# Interface substitutions in a minibinder against a YhcH/YjgK/YiaL family protein

A lone arginine stands beside a run of hydrophobic β-strand residues in the site examined here, on a YhcH/YjgK/YiaL family protein from Spirochaetia. All structures and outcomes below are computed, and none rests on a binding measurement.

Target sequence: MLFDVLDTMEWYIPLYPLMRQVIGIMDRSLPHDDEPGQYLVDGIKYEVLSYANGKDAEIQQAREDQMHIVLEGEELISLQEDKDPSVVLIATEGRFVIFKAGEYYKSSLQVGSSNVVKKVVFTLTQPQS

Starting minibinder, 63 residues: QDYDIEEIIGLREREEDGRRVADLLVLFRDGRPTAWLPADEVRDFWREYPDLPEVIREYLRRQ

Predicted starting complex, target first:
């Protein structure tokens, strides 16, 4: 799991080559204008989501390496290694989190009184051998 | 060392020498990369930080 500010995305291109496509898409503000749904642009898949945060959330597992970027609002994200969280993050505009395939996490958790979030999730999986 | 911290944006828990310790993820005002710092190294900052998220404050209070 990697968490940083968007200004640093280019530093991670050696680790995640599809980051170039993410940067290009974000520079065009495409996910900000997109309605919730699934997209394929420049050979990368992304999903735009809009939902209400809660006081608790279901544990999810990243099926692929994936990058979450909050577009509007904020949410609390926790990395789950055992039943208890090992890392807690405040995700808001200007930040990103990357989960590696197989990691367990919670998202959609309230931060203070904020109840709504819009975000984009990029699939960073590459067809490589 | 004095840190010019803008915000605390994360918490992690790790084990060190059989004890649980906390690191805080900090955003710096001077534009250097974000860093995980031991909570003890930035105690003077986070004790006075009014916008510390409650989940982080609660964990640090238990120490």
């Amino acid at each position: 799991m990697l968490f940083d500010v968007l200004d640093t995305m280019e530093w991670y291109i050696p680790l995640y080559p599809l980051m170039r496509q993410v940067i290009g898409i974000m520079d065009r503000s495409l996910p900000h204008d997109d309605e919730p749904g699934q997209y394929l642009v420049d050979g990368i898949k992304y999903e735009v989501l809009s939902y209400a945060n809660g006081k608790d959330a279901e544990i999810q597992q990243a099926r692929e390496d994936q990058m979450h970027i909050v577009l509007e609002g904020e949410e609390l994200i926790s990395l789950q290694e055992d039943k208890d969280p090992s890392v807690v993050l405040i995700a808001t505009e200007g930040r990103f989190v990357i989960f590696k395939a197989g990691e367990y996490y919670k998202s959609s958790l309230q931060v203070g009184s904020s109840n709504v979030v819009k975000k984009v999730v990029f699939t960073l999986t590459q067809p490589q051998s | 060392q004095d840190y010019d911290i803008e915000e605390i944006i994360g918490l992690r828990e790790r084990e060190e020498d059989g004890r649980r310790v906390a690191d805080l993820l900090v955003l710096f005002r001077d534009g250097r990369p974000t860093a995980w710092l031991p909570a003890d190294e930035v105690r003077d900052f986070w004790r006075e930080y009014p916008d510390l998220p409650e989940v982080i404050r609660e964990y640090l209070r238990r120490q």

In the starting model, binder residues I9, L11 and E13 of strand 1 form backbone hydrogen bonds with target I90, V88 and S86, respectively. Strands 2 and 3 and helix 2 of the binder add hydrophobic contacts around this pairing. Each design makes one substitution in the best binder so far, called the parent sequence, and is compared with it.

## The paired strand and its hydrophobic flanks

E13D shortens the acidic residue whose backbone pairs with target S86. The design comes out about level with the parent sequence in the prediction and is not retained. D13 keeps the pairing and rests against target P85. Both the backbone bond and the negative charge persist, which probably explains the similar result.

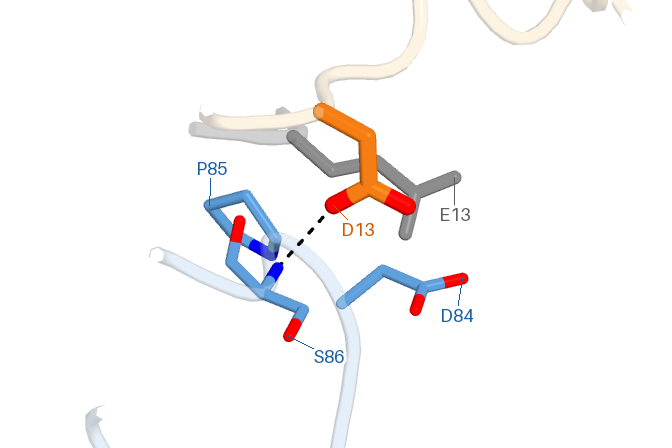
E13D near target D84, P85 and S86, with the old side chain in gray, the new one in orange and target residues in blue. In every panel, a dashed line is a polar contact in that particular model; only those that persist from model to model count as bonds in the text.

L25V places a smaller, β-branched side chain on strand 2, where leucine lies against target F3. Predicted binding is essentially unchanged, and leucine stays. V25 still reaches target F3, while binder T34 gains hydrogen bonds with target F3 and D4, and binder W36 meets target M1. The aromatic ring appears to accept a smaller hydrophobic partner.

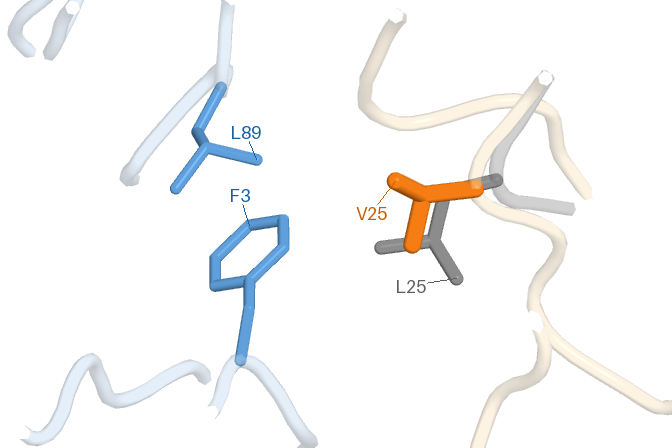
L25V with target F3 and L89.

In helix 2, V55M lengthens a side chain that contacts target L76. This design is a poorer predicted binder and is discarded. It cannot be placed reliably on the target, so its contacts are unknown. A compact valine may fit between helix and target more easily than a long, flexible methionine.

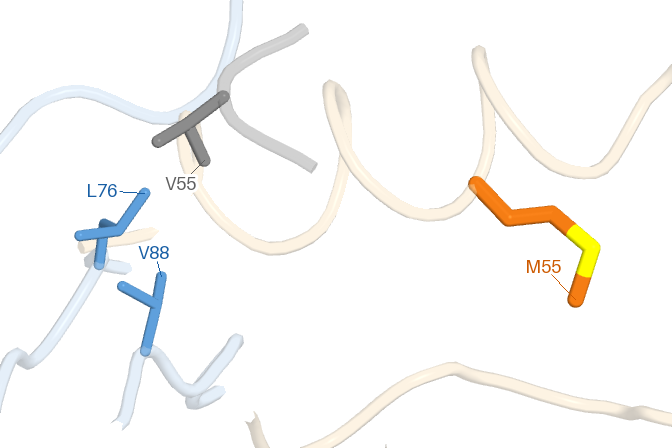
V55M laid onto the parent pose, beside target L76 and V88.

L11M alters the strand 1 residue that pairs with the backbone of target V88. The prediction scarcely separates the two designs, so the parent sequence stands. M11 preserves the pairing and adds side-chain contact with target V88, suggesting that a hydrophobic residue of similar bulk serves about as well as leucine.

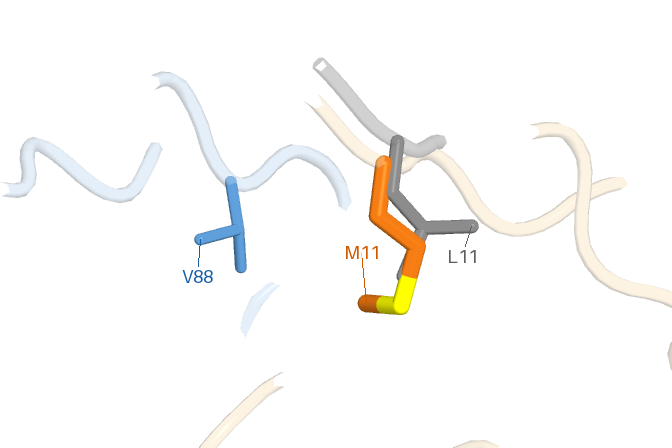
L11M next to target V88.

E13K reverses the charge of the residue paired with target S86. The design comes out ahead in the prediction and becomes the parent sequence. K13 retains the pairing and adds a hydrogen bond to the backbone of target P85. Target D84 lies nearby, so lysine may also relieve a repulsion that glutamate and aspartate share.

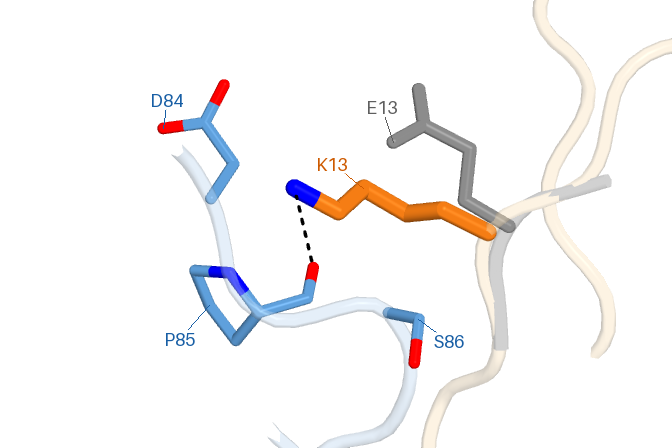
E13K alongside target D84, P85 and S86.

G10N adds a side chain within strand 1, where glycine only grazes target V88 and L89. The result is a far poorer predicted binder, and glycine is kept. No dependable model of the complex emerges. One plausible reading is that the paired strands leave too little room here for asparagine.

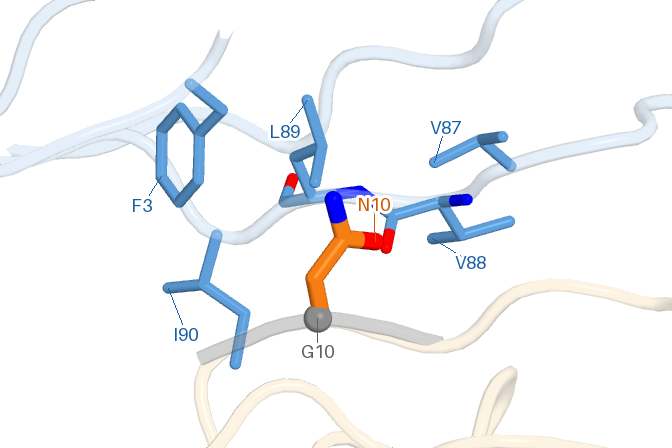
G10N laid onto the parent pose, with target F3, V87, V88, L89 and I90.

L25F offers an aromatic ring in place of the leucine touching target F3. Predicted binding stays about the same, and the substitution is not adopted. F25 maintains that contact, and binder I56 now reaches target V88. Since valine, leucine and phenylalanine fare alike, hydrophobic size seems to matter little at this position.

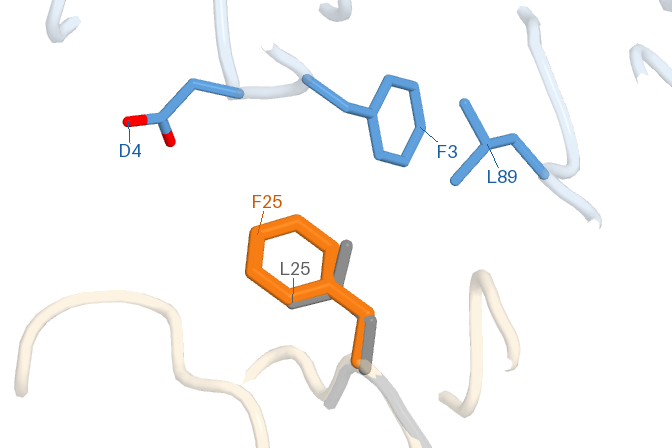
L25F near target F3, D4 and L89.

K13L removes the charge from a residue that hydrogen-bonds to the backbones of target P85 and S86. The design is roughly level in the prediction, and lysine remains. L13 keeps only the bond to target S86. Binder P53, I56 and Y59 gain contacts with target L76, V88 and P85, respectively, while binder W36 loses target L89. These shifts may compensate, or lysine's advantage may lie mainly in replacing an acid.

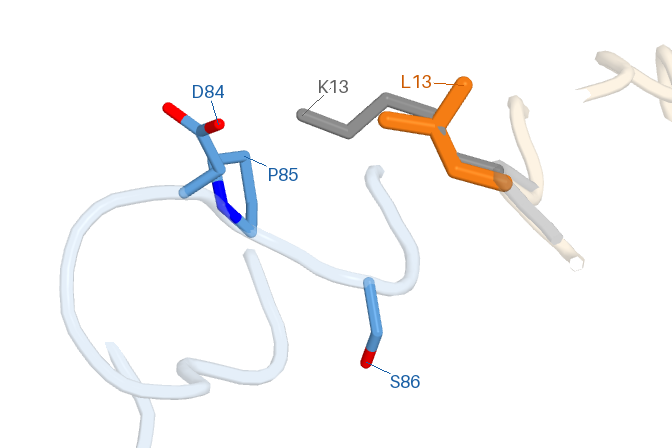
K13L beside target D84, P85 and S86.

## Side chains around target V87 to I90

I9V trims a residue that lies against target F3 and R95 and pairs with target I90. It comes out behind in the prediction and is dropped. The binding arrangement is too uncertain to assign contacts, but valine may be too short to fill the space that isoleucine occupies.

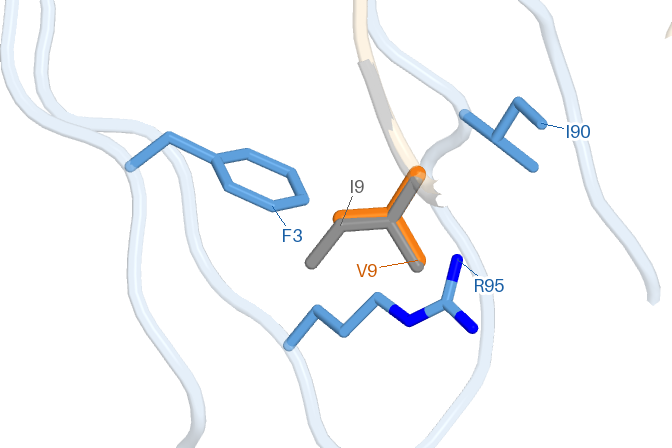
I9V with target F3, I90 and R95.

I56L moves the branch point of a helix 2 side chain in marginal contact with target I90. The design is a comparable predicted binder and is not carried forward. L56 contacts target V88 and I90, binder V55 also reaches target I90, and binder T34 gains hydrogen bonds with target F3 and D4. Binder K13 loses its bond to target P85. The added contacts bring no evident net benefit.

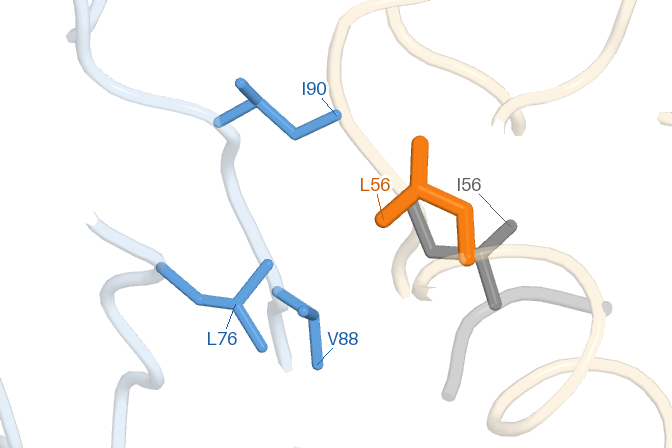
I56L among target L76, V88 and I90.

On strand 3, W36V replaces the large indole that covers target V87 and L89. This yields a poorer predicted binder, so tryptophan is kept. The variant has no trustworthy placement on the target. Valine probably cannot span the hydrophobic surface that the ring covers.

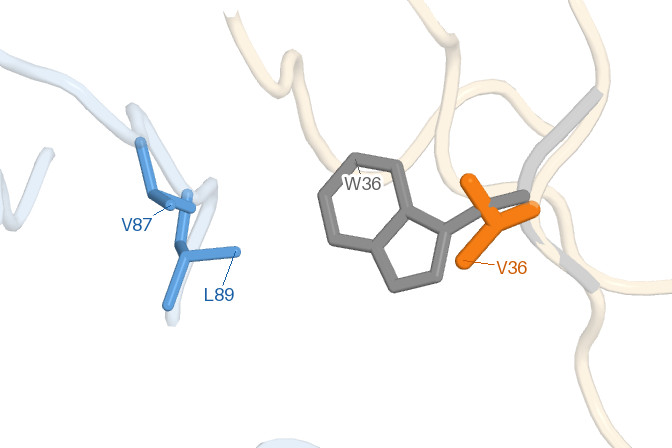
W36V next to target V87 and L89.

## The surroundings of target R95

T34E introduces an acid in a binder loop, where threonine in the parent sequence only brushes target D4 and V5. The design is a better predicted binder and becomes the parent sequence, retaining E13K. E34 forms a salt bridge with target R95, which loses its contacts with binder E7 and I9. Binder P53 and I56 gain contacts with target L76 and V88, and binder K13 loses its bond to target P85. The longer side chain may help by engaging the loop directly with the target.

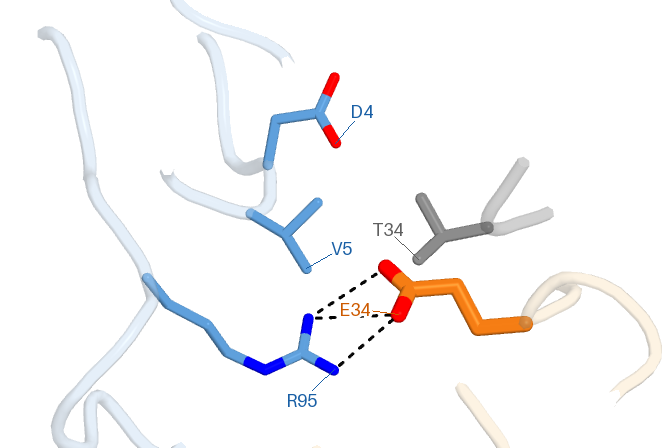
T34E near target D4, V5 and R95.

I9F enlarges a residue whose steady contact is now its backbone pairing with target I90. The prediction puts this design behind, and isoleucine stays. F9 keeps the pairing, and binder K13 regains its bond to target P85, so the contacts do not explain the decline. Taken with I9V, the result suggests a preference for isoleucine's size and shape.

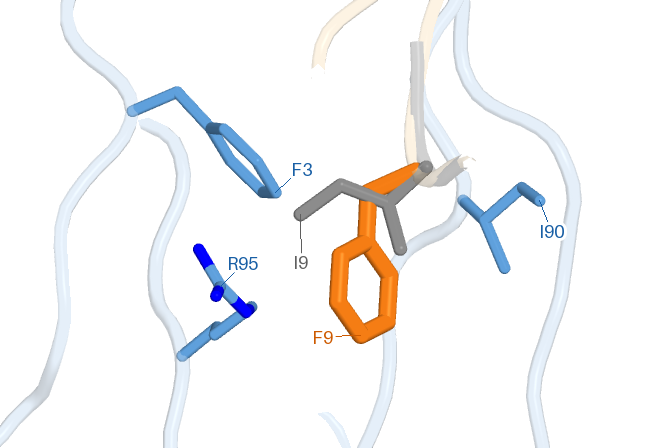
I9F beside target F3, I90 and R95.

E6R reverses a charge early in strand 1, at a position with no persistent target contact. Predicted binding hardly moves, and the parent sequence is unchanged. R6 likewise finds no steady partner, presumably because it lies too far from the target.

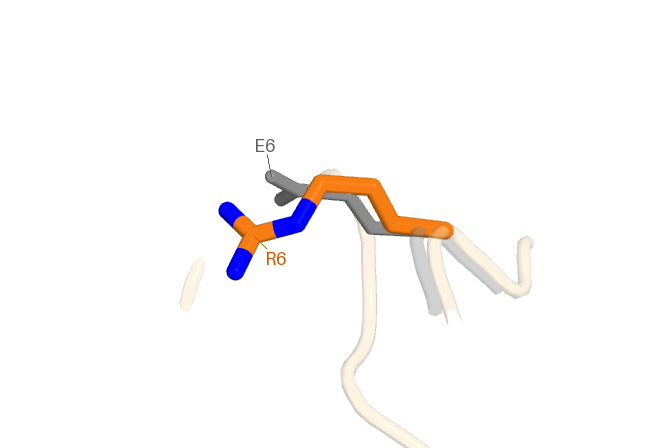
E6R, with no target residue close enough to be drawn.

E34M exchanges the glutamate bridged to target R95 for an uncharged side chain of similar length. The two designs come out about even in the prediction, and glutamate is retained. M34 lies against target F3 and V5, while target R95 returns to binder E7 and I9. This particular salt bridge thus seems dispensable when a long side chain engages the target in another way.

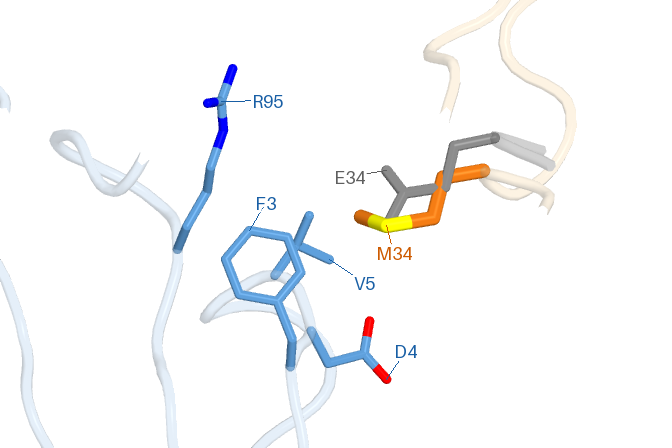
E34M with target F3, D4, V5 and R95.

## Strand 1 and helix 2 along target D84 to V88

R12D puts a short acid in place of the strand 1 arginine that rests on target V87. The design comes out behind in the prediction and is set aside. The binder adopts a different pose, with D12 against target G112. Loss of arginine's long aliphatic stem, reversal of its charge, or both may disfavor the original arrangement.

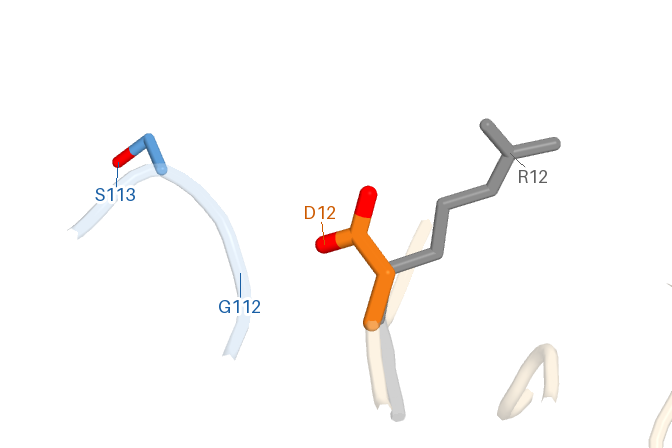
R12D near target G112 and S113, with the parent binder laid onto the new pose.

Y59Q replaces a helix 2 tyrosine that only skims target D84. The design comes out far ahead in the prediction and becomes the parent sequence. Q59 settles against target P85. A slimmer, flexible polar side chain may let the helix sit more comfortably, although this contact alone hardly explains so large a gain.

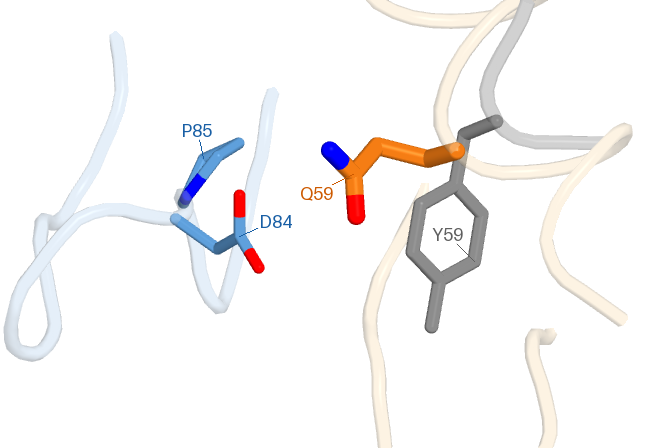
Y59Q beside target D84 and P85.

L11A cuts the residue paired with target V88 back to a methyl side chain. It gives a poorer predicted binder, and leucine is kept. The backbone pairing survives, but binder I56 loses target V88. Binder Q59 trades its packing against target P85 for a hydrogen bond to that residue's backbone and contact with target V88, and binder W36 gains target V87. Because methionine is tolerated here, hydrophobic bulk may help support the neighboring helix.

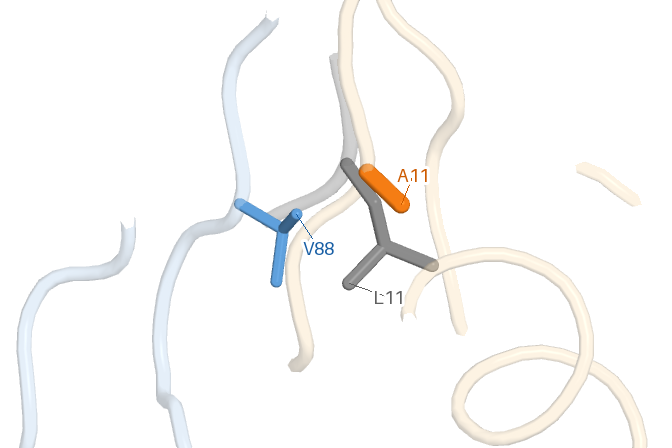
L11A next to target V88.

## The assembled interface

The best design overall carries E13K/T34E/Y59Q. It is a far better predicted binder than the starting sequence, and its interface is modelled with confidence.

Final sequence: QDYDIEEIIGLRKREEDGRRVADLLVLFRDGRPEAWLPADEVRDFWREYPDLPEVIREQLRRQ

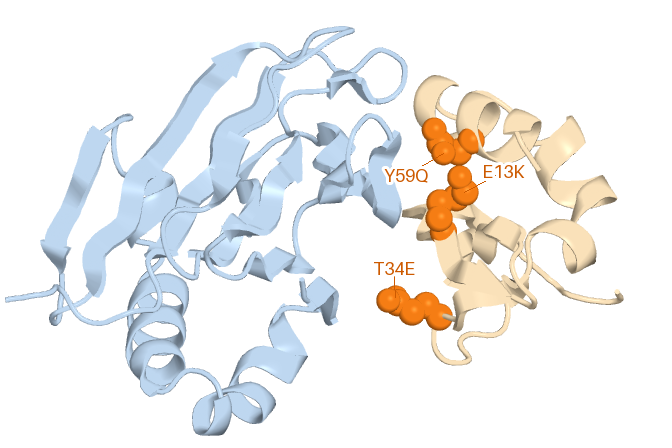
The final complex, with the target in pale blue, the binder in pale orange and the E13K/T34E/Y59Q side chains as orange spheres.

The predictions favor a binder strand paired through positions 9, 11 and 13 with target I90, V88 and S86. Hydrophobic contacts flank it: binder L25 meets target F3, binder W36 meets target L89, and binder P53, V55 and I56 together cover target L76 and V88. Binder E34, R20 and R62 form salt bridges with target R95, E81 and D84, respectively, although no substitution tests the two binder arginines.

Along strand 1, the favored side chains are isoleucine at 9, glycine at 10, leucine or methionine at 11, arginine at 12, and lysine or leucine at 13. Position 34 does well with the reach of glutamate or methionine, and glutamine in place of tyrosine at 59, against target P85, gives the largest predicted gain. Positions 25 and 56 accept the hydrophobic alternatives tried. The predictions disfavor acids at 12 and 13, valine or phenylalanine at 9, small replacements for L11 or W36, methionine at 55 and, most strongly, asparagine in place of G10.